Side-chain replacements in a minibinder against a nucleotidyl transferase domain protein

The target is a polymerase nucleotidyl transferase domain-containing protein from Methanosarcinales, and the sequence shown may be just one domain of it.

Target sequence: MKTVWRSRDMKRDFEMFKDDALGIILFGSSARMEDVERSDMDICIVRPANDGLLTGMNRMLGGKYDIKVFENLPLYIMIEIIHDHKIIYGDDIELSAYFYRFRRLWADMVPRVEYNQFDSVGERMILRKRWLHEKKTILGEAGIF

Starting binder sequence: DILKNFLEQKEDLKKWKKQFKELKEEAKKSGDPSDKFRAELFGRFYKFAVKEFIKLAKKIKKRIKKENQ

The predicted pose of the binder on its target:
């Protein structure tokens, strides 16, 4: 069964968590309302205030939403989300400033990318080895480690 | 601070515009698939960064105006 969710339904579902993260956002094909086949609604928690938030959300909403933590994702996925998402909760200026840190890292890494490291999904696989090495630095600077 | 981040983005846009130009020139000169890919990837990034900077400027201006009321 395919489900298309209204913005109002999502705001109601996540209201109890609205102050527990920098942002709660919708991403992926559901954000564009393009892919309705066997797809859960993709939700991303940005900068959760505590370690238990994902567990709490999944207990309440995990059957309805596919919930991810932004800071646990590979950089190329983070960039895709930054470029194409809808804010359910969160201050758009604060989110923009936070996302900027990752966009700046992406700009530094792009000139180092080798074409032969890409195929039809190349950007998603870009710099996996380098990303694993640098992930600690970015998350440490954001205060997540 | 929001204003500090805004000014940093402004300076980075100048740097990234120059980088984009250099990547395009390298791709044109070499014809190498990796150079062409880098220029295209950076170009998409740069276009997005300009658009987001303009949106951020409008949001900040609106926020400051509201706070002065």

The starting design is a 69-residue minibinder that lays two helices against a mostly helical site. On its first helix, Ile2 rests on target Ile93 and Asn5 on target Ala97, while Gln9, Asp12 and Trp16 gather around target Tyr100. Binder Asp12 also forms a hydrogen bond to that tyrosine and a salt bridge with target Arg104.

The second helix spans the site. At one end, binder Ser34, Phe37 and Arg38 meet the target stretch from Pro111 to Tyr115. In the middle, binder Leu41, Phe42 and Phe45 cover the surface formed by target Trp106, Ala107 and Val110, with binder Phe48 lying against target His83. At the other end, binder Leu56, Lys59 and Arg63 surround target Ile93, and the two basic side chains pair with nearby target aspartates.

Nothing here is measured at the bench: every structure and every effect on binding comes from a prediction model. Each design is compared with the parent sequence, meaning the best design up to that point. Replacements always name binder residues.

1. The likely effect of Glu52→Ala is that binding gets stronger. On the second helix, the glutamate only grazes target Arg103, and the alanine does the same. Elsewhere, the backbone of binder Glu8 gains a hydrogen bond to target Tyr100, while binder Phe48 loses its packing against target Ile82 and Arg103. Alanine favors a helix and gives up no firm interaction here, which may help, though the contacts offer no clear explanation. Ala52 is carried forward.

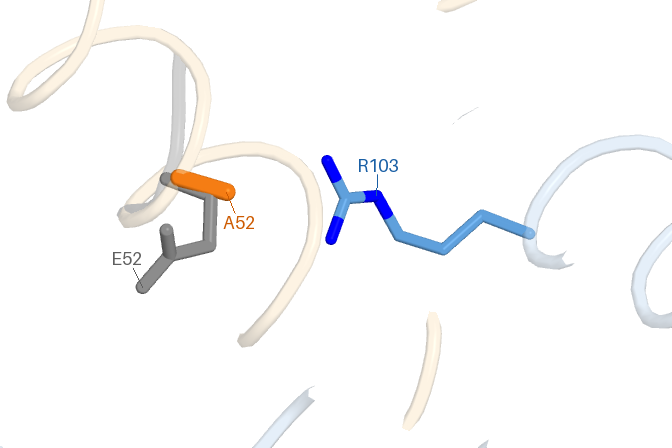
Glu52→Ala near target Arg103, with the old binder laid onto the new pose; in all close-ups the old side chain is gray, the new one orange and the target's residues blue. The close-ups each come from a single predicted structure, whose polar contacts are dashed; the description keeps to bonds found in a majority of the models.

2. With Asp12→Leu in place, predicted binding falls. The aspartate, on the first helix, packs against target Tyr100, hydrogen-bonds to it and pairs with target Arg104. Leucine touches both residues, but its hydrocarbon side chain can make neither polar interaction. Packing alone seems a poor substitute for a carboxylate here, and the parent sequence keeps Asp12.

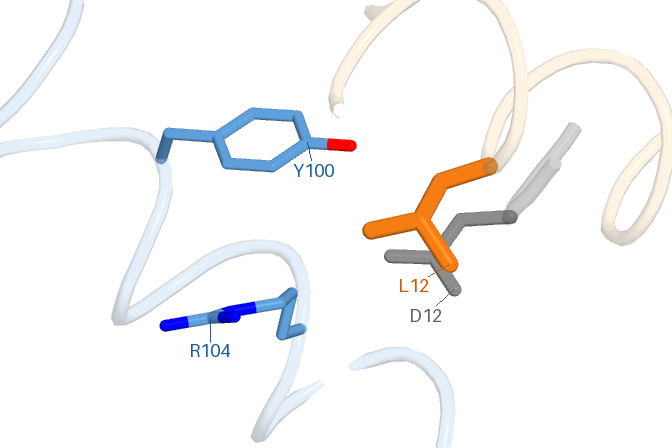
Asp12→Leu beside target Tyr100 and Arg104.

3. Variant Glu8→Gly behaves in the model as an improved binder. This first-helix position hydrogen-bonds to target Tyr100 through its backbone, so the bond survives the removal of the side chain. The unchanged contact does not account for the gain, and glycine usually destabilizes a helix. The most we can infer is that the glutamate side chain is unnecessary here. Gly8 joins Ala52 in the parent sequence.

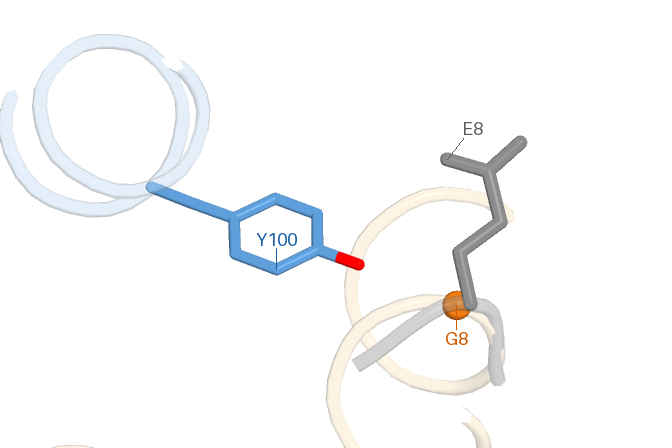
Glu8→Gly beside target Tyr100.

4. Modeling suggests that, upon Phe45→Tyr, the binder loses affinity for the target. The phenylalanine, in the middle of the second helix, lies against target Arg103, Trp106 and Ala107. Tyrosine keeps Trp106 but trades the others for contact with target Ile79 and a hydrogen bond to target Glu80. Binder Phe42 also picks up target Pro111, while binder Phe37 loses target Val113. The hydroxyl may draw the ring away from a better seat, at a cost the new bond does not repay. Phe45 stays.

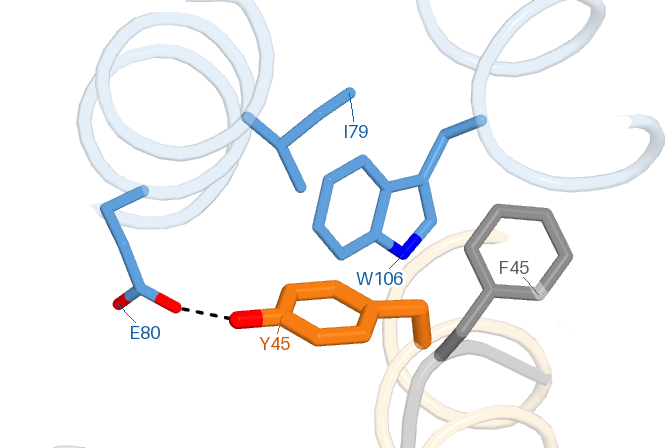
Phe45→Tyr with target Ile79, Glu80 and Trp106, the old binder laid onto the new pose.

5. Binding to the target under Phe48→Val is predicted to be impaired. Both side chains reach target His83 from the second helix, but valine is smaller and lacks a flat face to set against the histidine ring. Farther away, binder Pro33 loses contact with target Tyr115. A plausible reading is that His83 is better served by an aromatic partner. The replacement is dropped.

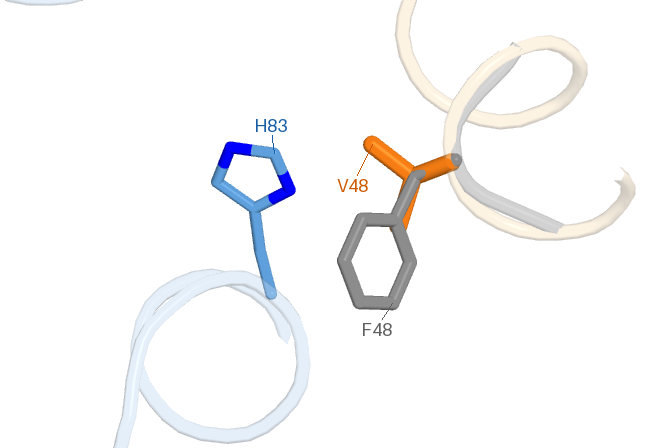
Phe48→Val beside target His83.

6. If Asp12→Ile is tested, it should come out far behind the parent sequence. In the parent, the aspartate packs against target Tyr100 and hydrogen-bonds to it. With isoleucine, the model cannot place the binder reliably, so there are no new contacts to interpret. Like leucine, isoleucine cannot supply the side-chain hydrogen bond, and its branching close to the backbone may add to the difficulty. Asp12 remains.

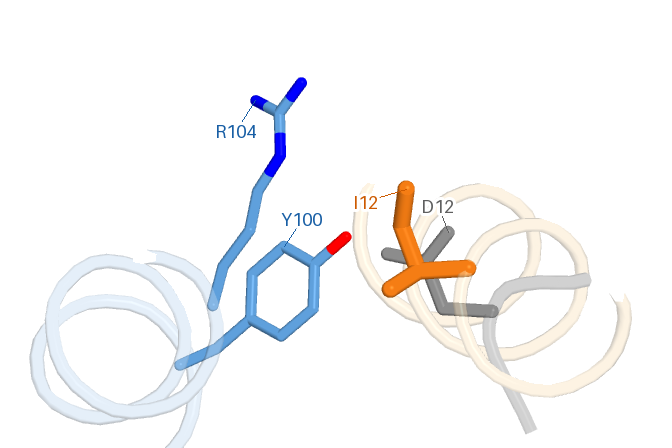
Asp12→Ile with target Tyr100 and Arg104.

7. The likely effect of Asn5→Tyr is that binding gets much weaker. Early in the first helix, the asparagine simply rests on target Ala97. Tyrosine packs against target Ser96, Ala97 and Tyr100, and forms hydrogen bonds to the Ser96 side chain and the backbone of both Ser96 and Ala97. Meanwhile, binder Trp16 loses target Arg103. Notice that a residue can add contacts while the design as a whole fares worse. The large ring may keep the helix from settling closely, and Asn5 is retained.

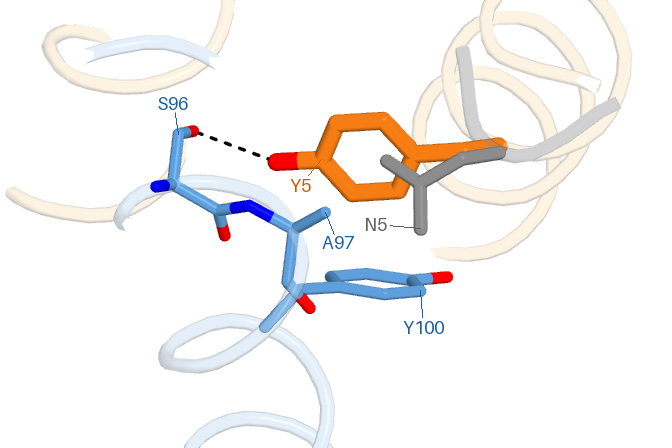
Asn5→Tyr with target Ser96, Ala97 and Tyr100.

8. With Leu23→Ile in place, predicted binding stays about level. Neither side chain makes a lasting contact with the target from this first-helix position. Exchanging similar hydrophobic residues outside the contact surface can reasonably be expected to matter little. With no gain, the parent sequence keeps Leu23.

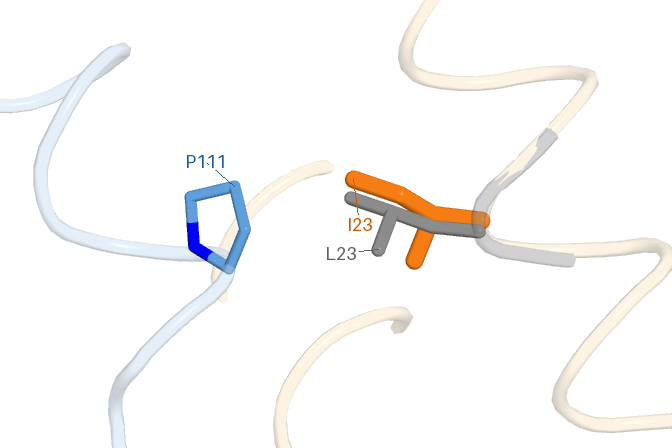
Leu23→Ile, with target Pro111 drawn.

9. Variant Asn5→Gln behaves in the model as a severely compromised binder. Glutamine keeps the packing against target Ala97 and adds a hydrogen bond to its backbone, but binder Ile60, on the other helix, loses target Ile93. The amide chemistry is unchanged and the side chain is only one methylene longer. Taken with the tyrosine result, this suggests that the position has little room for anything larger than asparagine, which stays.

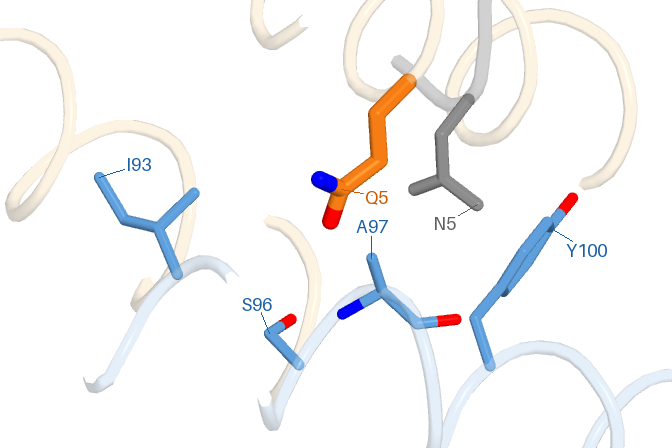
Asn5→Gln with target Ile93, Ser96, Ala97 and Tyr100.

10. Modeling suggests that Arg63→Pro costs the binder affinity for the target. Near the end of the second helix, the arginine forms a salt bridge with target Asp91 and packs against target Ile93. Proline holds neither contact, and binder Ile60 also comes away from Ile93. Proline lacks the backbone NH that a helix relies on, so the loss could reflect a disturbed helix as well as the missing charge and reach. The replacement is not kept.

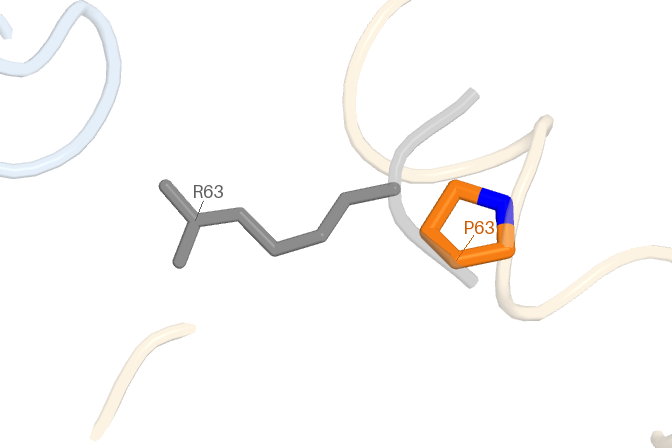
Arg63→Pro, with the old binder laid onto the new pose and no target residue close enough to be drawn.

11. Binding to the target under Leu41→Ala is predicted to be greatly impaired. From the second helix, leucine packs against target Trp106 and Val110, whereas alanine is too short to hold either. Neighboring contacts go too: binder Phe37 loses target Val113, and binder Arg38 loses its hydrogen bond to the backbone of target Pro111. Leucine appears to be a hydrophobic anchor that also steadies this end of the helix, and it stays.

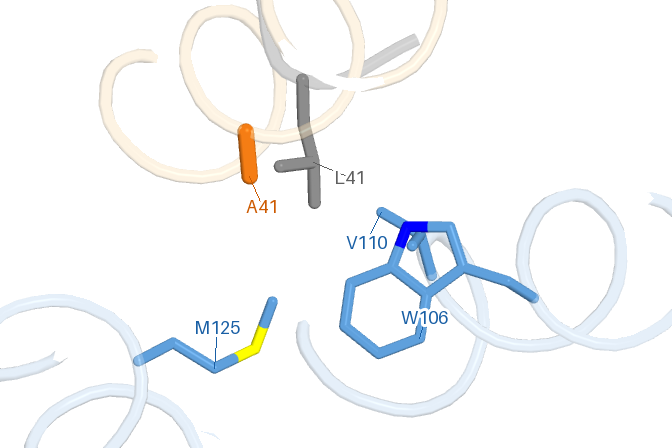
Leu41→Ala with target Trp106, Val110 and Met125.

12. If Asp12→Phe is tested, it should fall well behind the parent sequence. The ring spreads over target Tyr100, Arg103, Arg104 and Ala107, but the aspartate's hydrogen bond to Tyr100 is gone. The binder shifts, and its Trp16 loses Tyr100, Arg103 and Arg104, as though displaced by the new ring. Leucine, isoleucine and phenylalanine all fare worse than aspartate, pointing to a need for a compact polar group. Asp12 is kept.

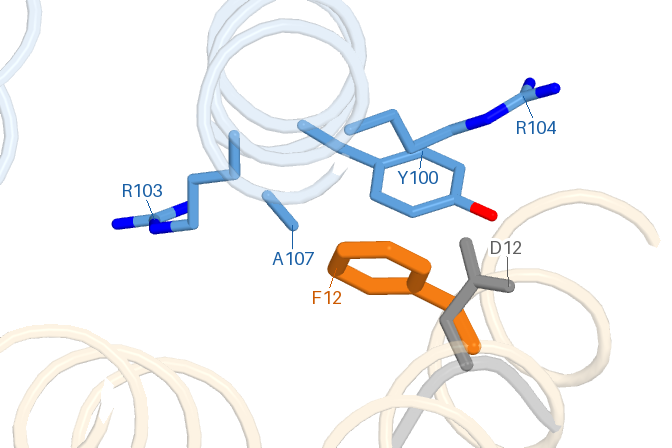
Asp12→Phe with target Tyr100, Arg103, Arg104 and Ala107, the old binder laid onto the new pose.

13. The likely effect of Lys59→Ser is that binding gets stronger. On the second helix, the lysine packs against target Asp92 and Ile93 and forms a salt bridge with Asp92. Serine still touches Ile93 and meets Asp92 with a hydrogen bond instead. On the first helix, binder Gln9 gains a hydrogen bond to target Ser96. A short hydroxyl side chain may satisfy the aspartate with less flexibility to give up, and may let both helices sit more comfortably. Ser59 enters the parent sequence.

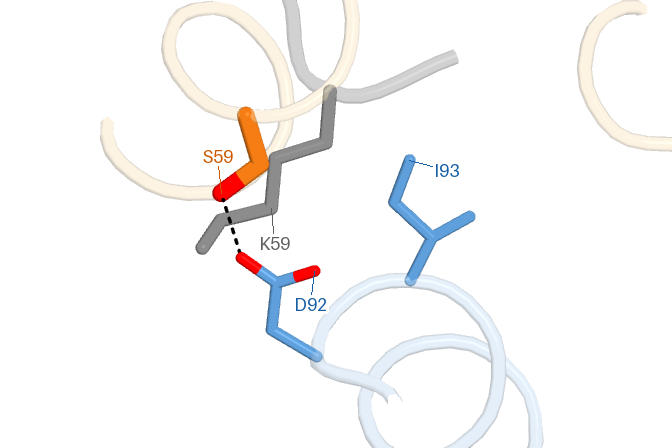
Lys59→Ser beside target Asp92 and Ile93.

14. With Arg44→Asn in place, predicted binding is essentially unchanged. The arginine reaches from the second helix to form a salt bridge with target Glu80, while the shorter, neutral asparagine has no stable partner on the target. The bridge therefore seems to contribute little, perhaps because water competes well for both charges. The parent sequence retains Arg44.

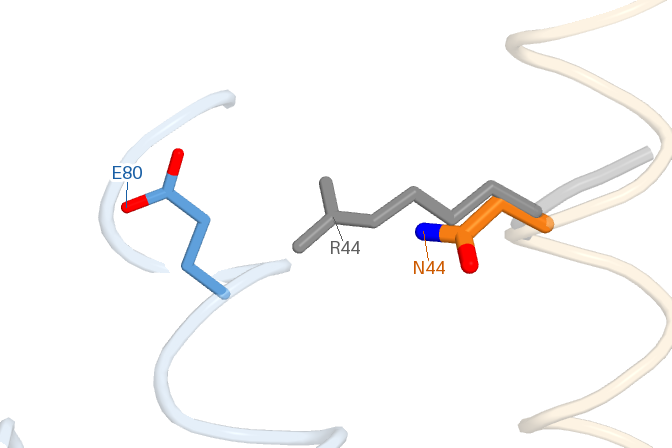
Arg44→Asn near target Glu80.

15. Variant Ser34→Ala behaves in the model as a binder roughly equivalent to the parent sequence. At the start of the second helix, the serine hydrogen-bonds to the backbone of target Tyr115. Alanine packs against that residue instead, and binder Phe42 gains contact with target Pro111. The added packing may offset the lost bond, or neither may count for much. Ser34 stays.

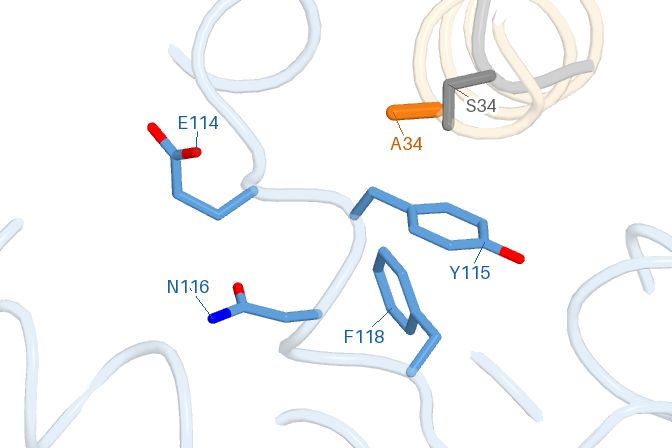
Ser34→Ala with target Glu114, Tyr115, Asn116 and Phe118.

16. Modeling suggests that, upon Phe48→Tyr, the binder retains its affinity for the target. Both rings pack against target His83, and the hydroxyl finds no new partner. Set beside the valine result, this supports a preference for an aromatic ring here, with or without a hydroxyl. The parent sequence keeps Phe48.

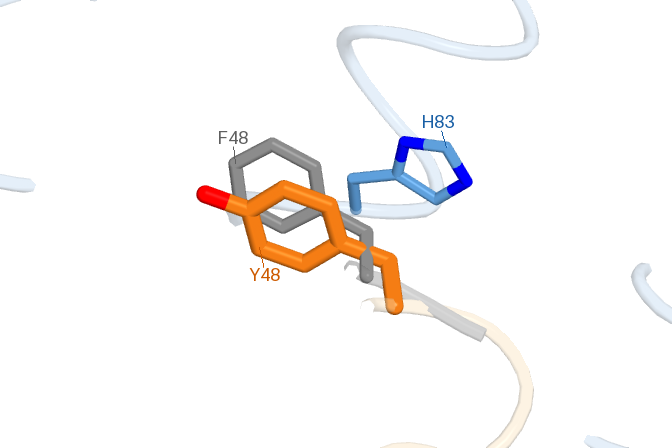
Phe48→Tyr beside target His83.

The best design overall is design 13, which carries Glu8→Gly, Glu52→Ala and Lys59→Ser. It is predicted to bind far better than the starting design, and its interface is modeled with confidence.

Final binder sequence: DILKNFLGQKEDLKKWKKQFKELKEEAKKSGDPSDKFRAELFGRFYKFAVKAFIKLAKSIKKRIKKENQ

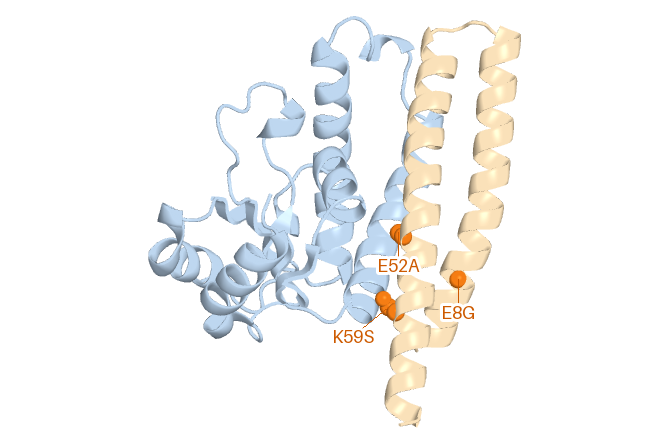
The whole final complex, with the target in pale blue, the binder in pale orange and the side chains that differ from the start as orange spheres.

The predictions favor a hydrophobic center with well-fitted polar contacts around it. On the binder, position 41 needs a side chain with leucine's reach to cover target Trp106 and Val110. Position 45 prefers phenylalanine to tyrosine, while either ring suits position 48 against target His83. Position 12 favors aspartate, hydrogen-bonded to target Tyr100, and position 5 favors the compact asparagine over target Ala97. At the acidic end of the site, the preferred pairing is binder Ser59 with target Asp92 and binder Arg63 with target Asp91 and Asp92. Binder Trp16 and Phe42, and the cluster of Ile2, Leu56 and Ile60 around target Ile93, also form part of the modeled interface, though none is itself replaced.

Small residues are favored at binder positions 8 and 52, and positions 23, 34 and 44 tolerate the replacements tried. The predictions argue against hydrophobic residues at 12, larger ones at 5, smaller ones at 41 or 48, and proline at 63. They also caution against valuing a new hydrogen bond for its own sake, since those gained at positions 5 and 45 come with lost packing elsewhere and weaker predicted binding.